# Designing an antibody Fv against an Mrr-like N-terminal domain

The target is a protein from Hyphomicrobiales that contains the N-terminal domain of an Mrr-like restriction system protein. The sequence used here may be just one domain of it.

Target sequence: MPIASRATYCRWVQNALTALGPSTPKTVYDWIRKNEAVPAADLSGLTSDGENLFEKEVRFARWQLRQEGTIISPKRGIWVLK

Starting Fv: VH: QVQLQQSGAELVKPGASVKLSCKASGYTFTSRYMYWVKQRPGQGLEWIGEINLRNGKTNFNEKFKSKATLTVDKSSSTAYMQLSSLTSEDSAVYYCTRIWPTSYWGQGTLVTVSA VL: DIQMTQSPASLSVSVGETVTITCRASENIDYDLAWYQQKQGKSPQLLVYAASFLADGVPSRFSGSGSGTQYSLKINSLQSEDFGSYYCQHEWGPDSTFGGGTKLEIK

Backbone model:
Amino acid sequence: MPIASRATYCRWVQNALTALGPSTPKTVYDWIRKNEAVPAADLSGLTSDGENLFEKEVRFARWQLRQEGTIISPKRGIWVLK
Amino acid sequence: QVQLQQSGAELVKPGASVKLSCKASGYTFTSRYMYWVKQRPGQGLEWIGEINLRNGKTNFNEKFKSKATLTVDKSSSTAYMQLSSLTSEDSAVYYCTRIWPTSYWGQGTLVTVSA
Amino acid sequence: DIQMTQSPASLSVSVGETVTITCRASENIDYDLAWYQQKQGKSPQLLVYAASFLADGVPSRFSGSGSGTQYSLKINSLQSEDFGSYYCQHEWGPDSTFGGGTKLEIK
């Protein structure tokens, strides 16, 4: 389980897209790693099935924000803050 | 309790149009996406498109862009899908759904296109 | 259009067995994959979203995994209520596509 909350991850994604404009997932992951106070345990952690904990939570946050209409994907691989 | 109630079965002739409804209850209708899904008898699922219930913006599977029109009436908490220029290929069950934060599916509306 | 290829198309298994269903996307979909279960005569239900997150109320015997173009749904210790059809779906980009489905039948 990540130390930072899902609400925090959602905020981090929105911050990244505000700063970057339209971006790929990798660009968002890298921006958050560099620019947000991500707990070290989240950055280095693995899920119970061995996936990168931080990237998995960012992806979940993106998926949730898309369902809520906060983010759109106008092109494959591009996330845009609405 | 959240519920998506779809309109009843339709028997229509080729070339006609039909408008299906999906009424949401027990939920804030305007804050989430609504998806529409087609399932022909004995076949798999096809994504038709989505509508943002807050602002009415839509995205479609390219296959359905000229077939389906999605709208929403916020005052009645009802989403609509109109299917135009019906052919036998349009005979199917049509579902409305939203999957976040908890998955809710309408019961499906059977559309039968018969000469 | 991103094509989603499911395999197998059907599978005949016994209660208690472990089942793996696979889904291949024609392009990288970067974990943007959901799994749905549909029992005979019923509406589909979400099982897994974002490749590996279980939906509320889904038993822990279900698990999703994968990355890139290759994804799997695993059902450990199959129960009688697990028979039905399973579909993967991507939401990568402005559109979405379902896989062709996998029918899971009692042996």

The site combines a helical stretch of the target, roughly Lys56 to Glu68, with the loop residues that follow, out to Lys82. All structures and binding effects described here are computed, and none has been measured.

Residues are numbered sequentially along each chain, without an antibody numbering scheme. Each mutant is built on and compared with the baseline, the best design up to that point, which is initially the starting Fv.

## 1. Heavy-chain Asn55 to aspartate

With aspartate in place of heavy-chain Asn55, in CDR-H2, predicted affinity rises. Asparagine only grazes target Lys82, whereas aspartate forms a salt bridge with it, probably because it adds a complementary charge with almost no change of shape. Light-chain Trp92 also gains a backbone hydrogen bond to target Arg76. This mutant becomes the baseline.

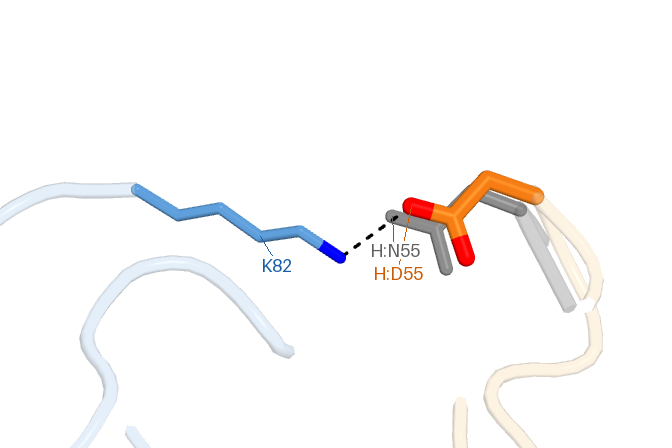
Aspartate in place of heavy-chain Asn55 near target Lys82, with the old side chain gray, the new one orange and target residues blue. The close-ups each come from a single predicted structure, whose polar contacts are dashed; the text counts only contacts that most of the models share.

## 2. Heavy-chain Trp100 to arginine

Arginine in place of heavy-chain Trp100, in CDR-H3, ranks far worse and is dropped. Tryptophan lies against target Phe60, Trp63, Gln64, Gln67 and Glu68. The mutant cannot be placed reliably on the target, so its contacts are unknown. A flexible, charged side chain is probably a poor replacement for a flat ring on this helix face.

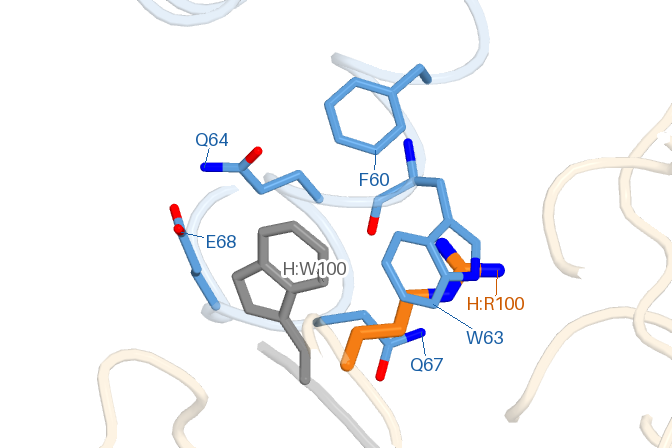
Arginine in place of heavy-chain Trp100, laid onto the earlier pose, with target Phe60, Trp63, Gln64, Gln67 and Glu68.

## 3. Light-chain Ser52 to tryptophan

Putting tryptophan in place of light-chain Ser52, in CDR-L2, makes predicted affinity fall sharply. Serine hydrogen-bonds to target Lys56, and the mutant has no trustworthy binding geometry. Either the missing hydroxyl or the added bulk could be responsible. The baseline keeps serine.

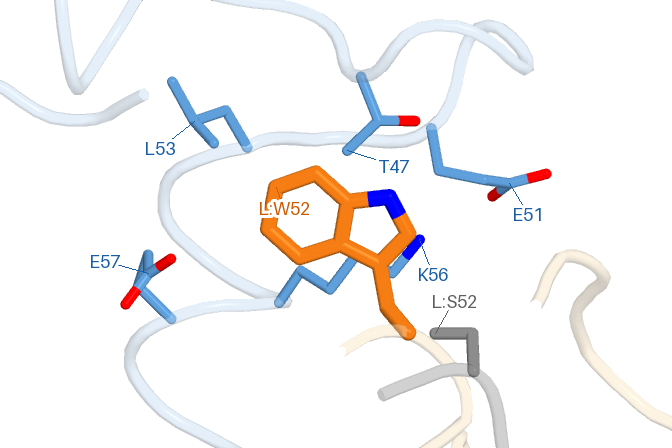
Tryptophan in place of light-chain Ser52, with target Thr47, Glu51, Leu53, Lys56 and Glu57.

## 4. Light-chain Ser52 to alanine

Alanine in place of light-chain Ser52 ranks far worse, and the baseline stands. Again the placement of the Fv is uncertain. Alanine adds no bulk, so crowding cannot explain both results. Both substitutions remove the hydroxyl, which suggests that the hydrogen bond to target Lys56 matters.

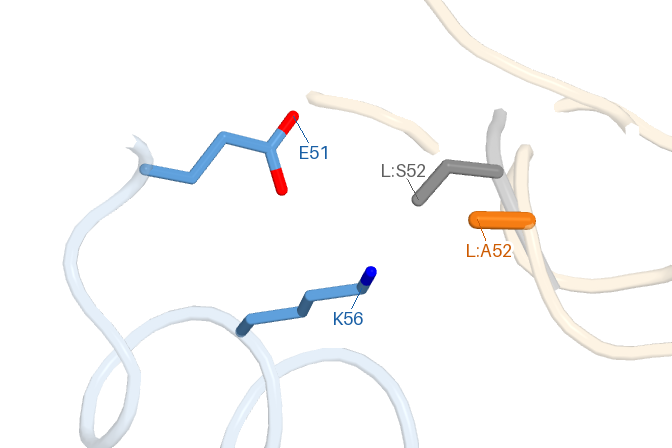
Alanine in place of light-chain Ser52, with target Glu51 and Lys56.

## 5. Light-chain Asp95 to tyrosine

With tyrosine in place of light-chain Asp95, in CDR-L3, predicted affinity is about the same. The salt bridge to target Arg76 gives way to a glancing contact, and heavy-chain Tyr33 comes off target Gly69. That salt bridge appears dispensable in this design, but with no gain the baseline keeps aspartate.

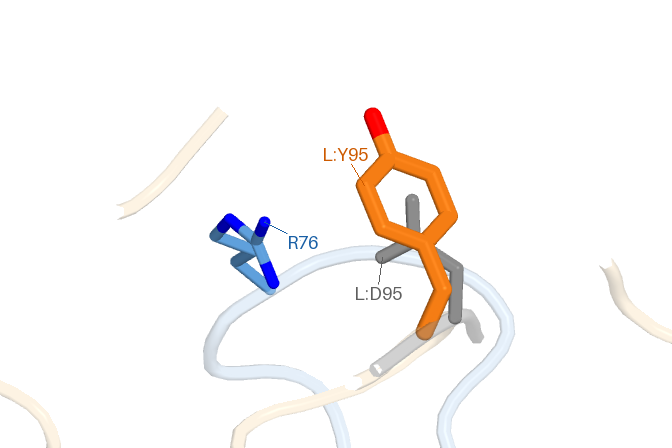
Tyrosine in place of light-chain Asp95, with target Arg76.

## 6. Heavy-chain Asn52 to isoleucine

Isoleucine in place of heavy-chain Asn52, in CDR-H2, ranks far worse and is set aside. Asparagine only brushes target Gly69 and Lys82, yet the mutant yields no dependable model of the complex. Such light contacts do not explain the loss. The small polar residue may help shape its loop.

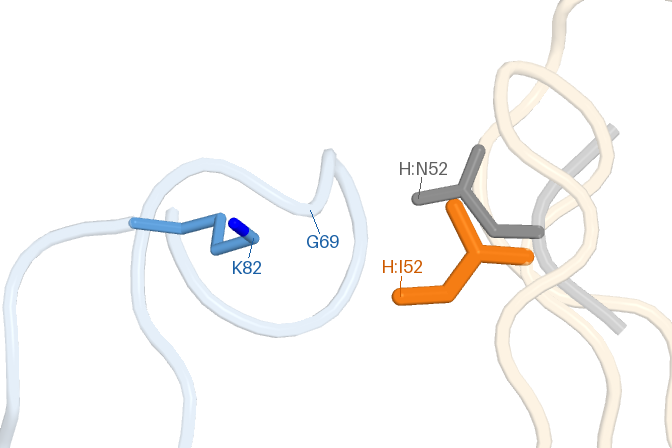
Isoleucine in place of heavy-chain Asn52, with target Gly69 and Lys82.

## 7. Heavy-chain Ser31 to glutamate

Glutamate in place of heavy-chain Ser31, in CDR-H1, leaves the ranking essentially unchanged. Serine skims target Gln67, and glutamate skims target Glu68 instead. Elsewhere, light-chain Tyr31 gains a hydrogen bond to target Glu51, while light-chain Glu91 loses one to target Trp63, changes that may offset each other. The baseline stays.

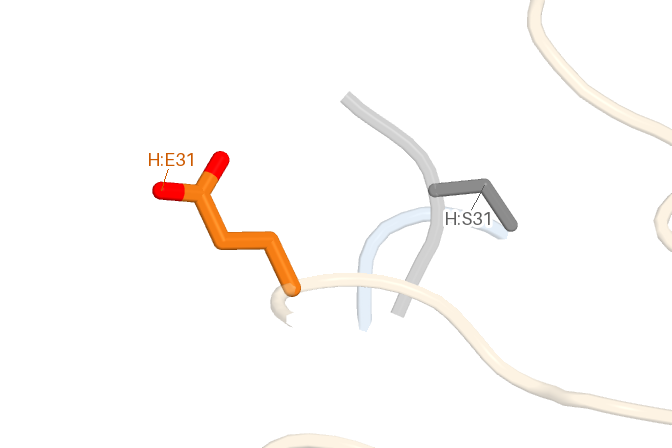
Glutamate in place of heavy-chain Ser31, with the old binder laid onto the new pose and no target residue close enough to draw.

## 8. Heavy-chain Trp100 to tyrosine

Predicted affinity rises with tyrosine in place of heavy-chain Trp100. The smaller ring gives up target Phe60 but still rests on target Trp63, Gln64, Gln67 and Glu68, and it adds a hydrogen bond to Gln64. Taken with the arginine result, this suggests that the helix face suits an aromatic ring, particularly one with a polar tip. Tyrosine joins the baseline.

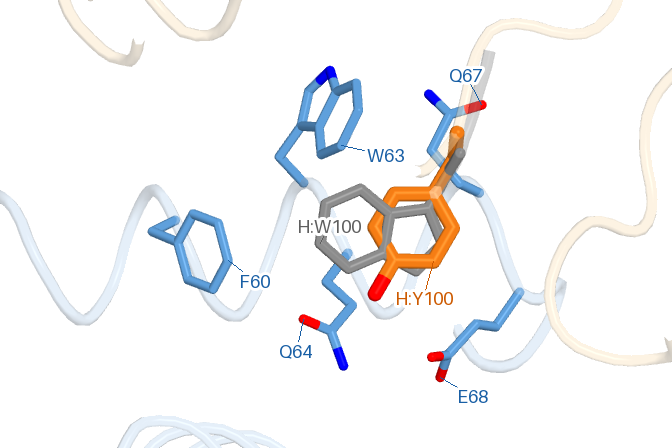
Tyrosine in place of heavy-chain Trp100, with target Phe60, Trp63, Gln64, Gln67 and Glu68.

## 9. Light-chain Gly93 to aspartate

Aspartate in place of light-chain Gly93, in CDR-L3, ranks far worse. Glycine makes a backbone hydrogen bond to target Arg76. Aspartate instead forms salt bridges with target Arg62 and Arg66 and presses against Arg66 and Ser73. These contacts look attractive and do not account for the result. The loop may need a backbone shape that glycine adopts more easily, and the baseline retains it.

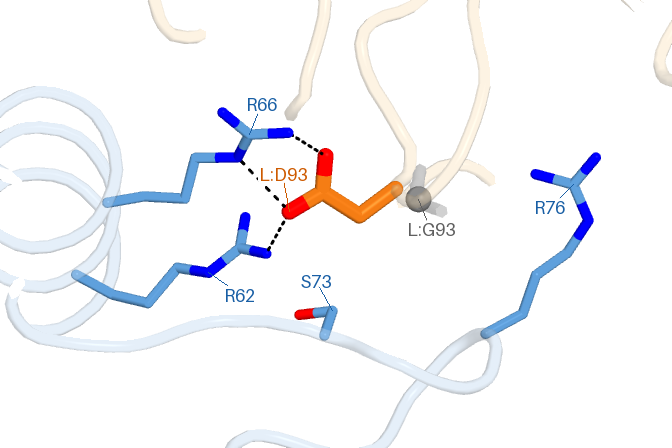
Aspartate in place of light-chain Gly93, with target Arg62, Arg66, Ser73 and Arg76.

## 10. Heavy-chain Ser31 to threonine

With threonine in place of heavy-chain Ser31, predicted affinity falls steeply, so serine stays. Threonine grazes target Gln67, as serine does, and also target Glu68. Farther away, light-chain Phe53 leaves target Arg6, and light-chain Gly93 loses its backbone hydrogen bond to target Arg76. The local contacts do not show why threonine is costly where the larger glutamate is tolerated.

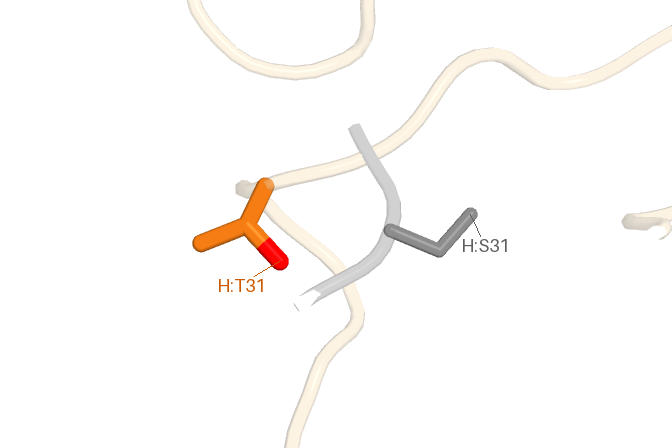
Threonine in place of heavy-chain Ser31, with the old binder laid onto the new pose and no target residue within drawing range.

## 11. Light-chain Tyr31 to serine

Serine in place of light-chain Tyr31, in CDR-L1, ranks worse and is not kept. Both residues sit against target Arg59, but serine presumably covers much less of the long arginine side chain than a ring does. Light-chain Phe53 also loses touch with target Arg6.

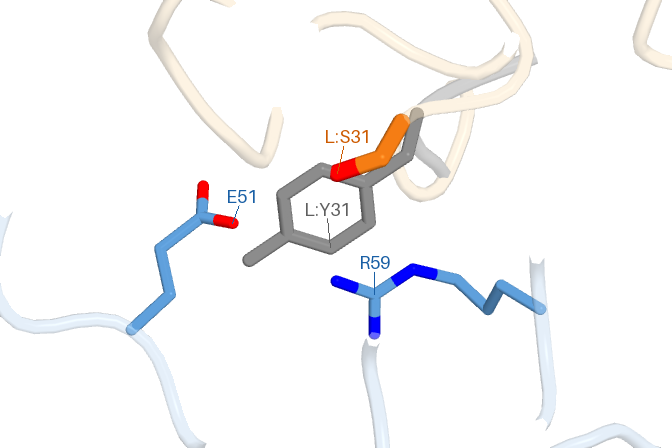
Serine in place of light-chain Tyr31, with target Glu51 and Arg59.

## 12. Light-chain Asp32 to glycine

Glycine in place of light-chain Asp32, in CDR-L1, brings a large fall in predicted affinity. The salt bridge to target Arg62 disappears, and glycine makes no lasting contact. Light-chain Trp92 and Gly93 lose their backbone hydrogen bonds to target Arg76, which pairs with light-chain Glu27 instead. Light-chain Phe53 leaves target Arg6, and heavy-chain Lys57 comes close to the like-charged target Lys82. Such widespread changes suggest that aspartate helps position the Fv, and it remains in the baseline.

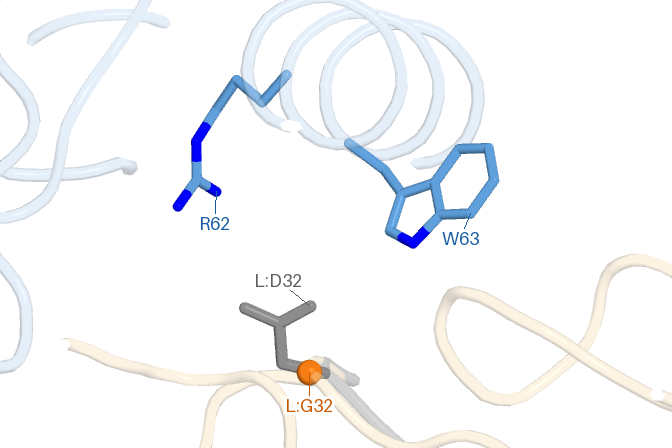
Glycine in place of light-chain Asp32, with target Arg62 and Trp63.

## 13. Light-chain Asp95 to glutamate

Glutamate in place of light-chain Asp95 ranks far worse and is discarded. Despite keeping the charge, it loses the salt bridge to target Arg76 and finds no stable partner. That arginine pairs with light-chain Glu27 and gives up its hydrogen bonds to the backbone of light-chain Trp92 and Gly93. Since tyrosine loses the salt bridge harmlessly, this wider rearrangement is the likelier cause.

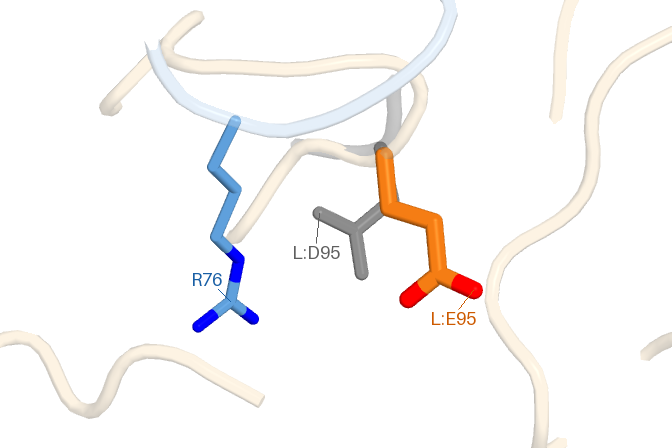
Glutamate in place of light-chain Asp95, with target Arg76.

## 14. Heavy-chain Asp55 to asparagine

Predicted affinity falls sharply with asparagine in place of heavy-chain Asp55, which reverses the first substitution. The salt bridge to target Lys82 shrinks to a faint contact. The two side chains are nearly the same shape, so the comparison points to charge as the useful feature. Aspartate stays in the baseline.

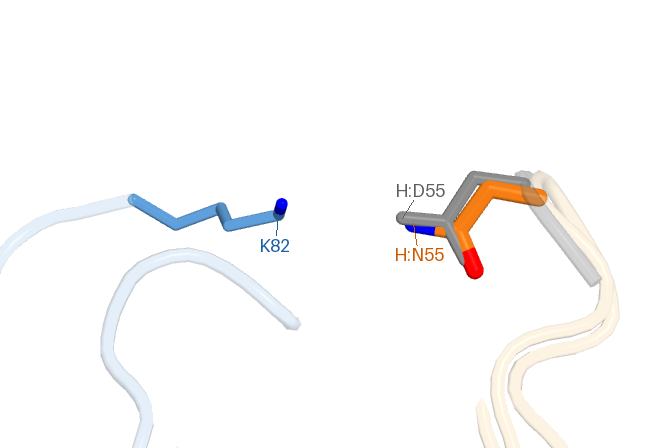
Asparagine in place of heavy-chain Asp55, with target Lys82.

## 15. Light-chain Asp95 to asparagine

Asparagine in place of light-chain Asp95 ranks worse, leaving the baseline as it is. The salt bridge to target Arg76 is lost, and asparagine has no persistent contact. As with glutamate, the arginine trades the backbone of light-chain Trp92 and Gly93 for light-chain Glu27. Light-chain Phe53 also leaves target Arg6. The tolerated tyrosine causes no such exchange, which again implicates the rearrangement.

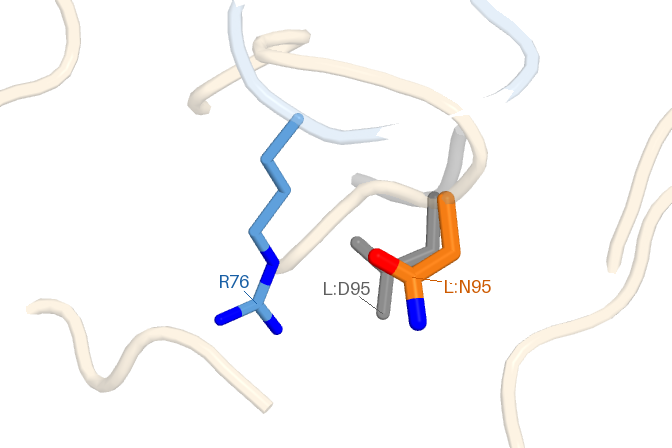
Asparagine in place of light-chain Asp95, with target Arg76.

## 16. Light-chain Glu91 to proline and Gly93 to arginine

With proline in place of light-chain Glu91 and arginine in place of light-chain Gly93, the mutant ranks far worse. Glutamate's hydrogen bond to target Trp63 is replaced by a backbone hydrogen bond from proline to target Arg66. The new arginine lies near that same positive residue, and light-chain positions 92 and 93 lose their backbone bonds to target Arg76. New contacts, including a hydrogen bond from heavy-chain Arg32 to the backbone of target Glu68, do not compensate. Repulsion and altered loop shape are both plausible, but the substitutions cannot be judged separately. Neither is kept.

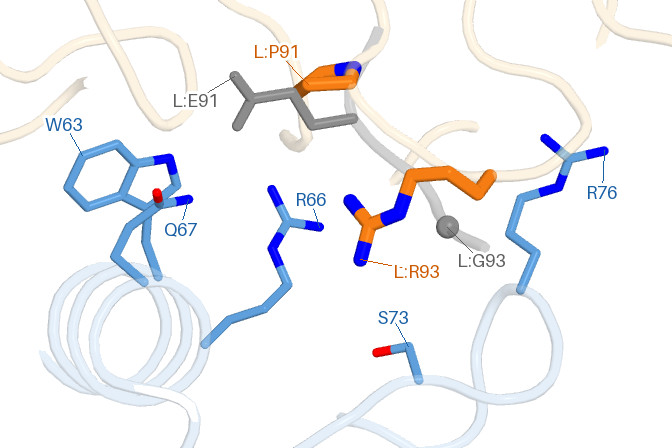
Proline in place of light-chain Glu91 and arginine in place of light-chain Gly93, with target Trp63, Arg66, Gln67, Ser73 and Arg76.

## 17. Light-chain Trp92 to glycine

Glycine in place of light-chain Trp92, in CDR-L3, ranks better. Tryptophan lies against target Arg76 and Gly77 and bonds to Arg76 through its backbone. The glycine backbone instead hydrogen-bonds to target Arg62, Arg66 and Ser73, while light-chain His90 picks up a hydrogen bond to Arg76. Removing the ring probably lets the loop settle against these polar groups.

The gain comes although light-chain Gly93 loses its bond to target Arg76, light-chain Phe53 leaves target Arg6, and heavy-chain Tyr100 loses its bond to target Gln64. Those contacts therefore seem replaceable. This mutant becomes the baseline.

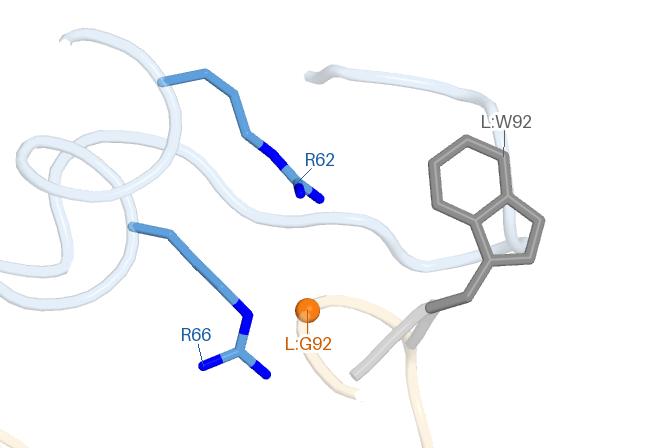
Glycine in place of light-chain Trp92, with the old binder laid onto the new pose, near target Arg62 and Arg66.

## 18. Heavy-chain Thr30 to proline and Lys57 to aspartate

With proline in place of heavy-chain Thr30 and aspartate in place of heavy-chain Lys57, predicted affinity rises. In CDR-H1, proline rests against target Glu68, which threonine only skims. In CDR-H2, lysine has no lasting contact, whereas aspartate forms a salt bridge with target Lys82. Heavy-chain Tyr100 regains its hydrogen bond to target Gln64, and heavy-chain Ile99 comes off target Gln67. Closer packing and better charge matching may both help, but neither substitution is tested alone. Both are kept.

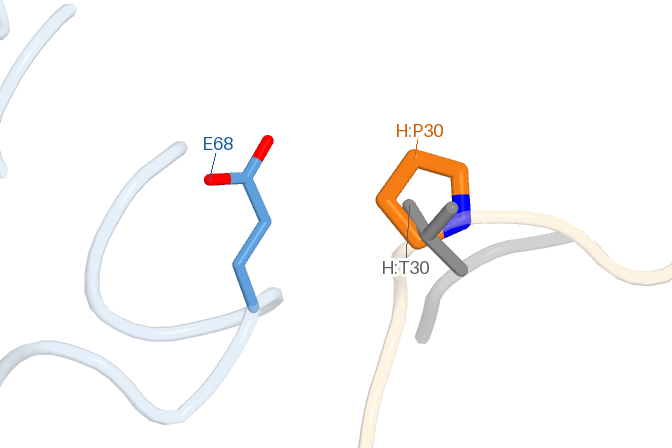
Proline in place of heavy-chain Thr30, with target Glu68.

## The best design

Mutant 18 is the best overall. It ranks far better than the starting Fv, and its interface is predicted with confidence. It carries heavy-chain Pro30, Asp55, Asp57 and Tyr100, and light-chain Gly92.

Final Fv: VH: QVQLQQSGAELVKPGASVKLSCKASGYTFPSRYMYWVKQRPGQGLEWIGEINLRDGDTNFNEKFKSKATLTVDKSSSTAYMQLSSLTSEDSAVYYCTRIYPTSYWGQGTLVTVSA VL: DIQMTQSPASLSVSVGETVTITCRASENIDYDLAWYQQKQGKSPQLLVYAASFLADGVPSRFSGSGSGTQYSLKINSLQSEDFGSYYCQHEGGPDSTFGGGTKLEIK

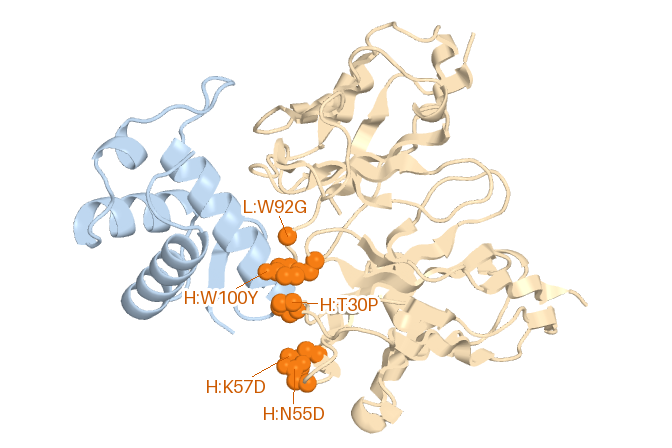
The whole final complex, with the target pale blue, the binder pale orange and the side chains that differ from the start as orange spheres.

## What this target wants from a binder

The predictions favor acidic side chains facing particular basic residues: heavy-chain Asp55 at target Lys82, and light-chain Asp32 at target Arg62. Heavy-chain Asp57 also reaches Lys82 and heavy-chain Glu50 pairs with target Arg66, though neither is tested on its own.

Along the helix, they favor aromatic rings and well-placed hydroxyls. Heavy-chain Tyr100 covers target Trp63, Gln64, Gln67 and Glu68, light-chain Tyr31 covers target Arg59, and light-chain Ser52 bonds to target Lys56. Light-chain Tyr49 and Phe53, never varied, lie against target Phe60. In CDR-L3, the predictions favor glycine at light-chain positions 92 and 93, with the backbone of the former meeting target Arg62, Arg66 and Ser73.

They disfavor arginine at heavy-chain position 100, loss of the hydroxyl at light-chain position 52, and isoleucine at heavy-chain position 52. Conservative-looking choices can also be costly, such as threonine at heavy-chain position 31 and glutamate or asparagine at light-chain position 95. Extra negative charge is no guarantee either: aspartate at light-chain position 93 adds salt bridges yet sharply lowers predicted affinity.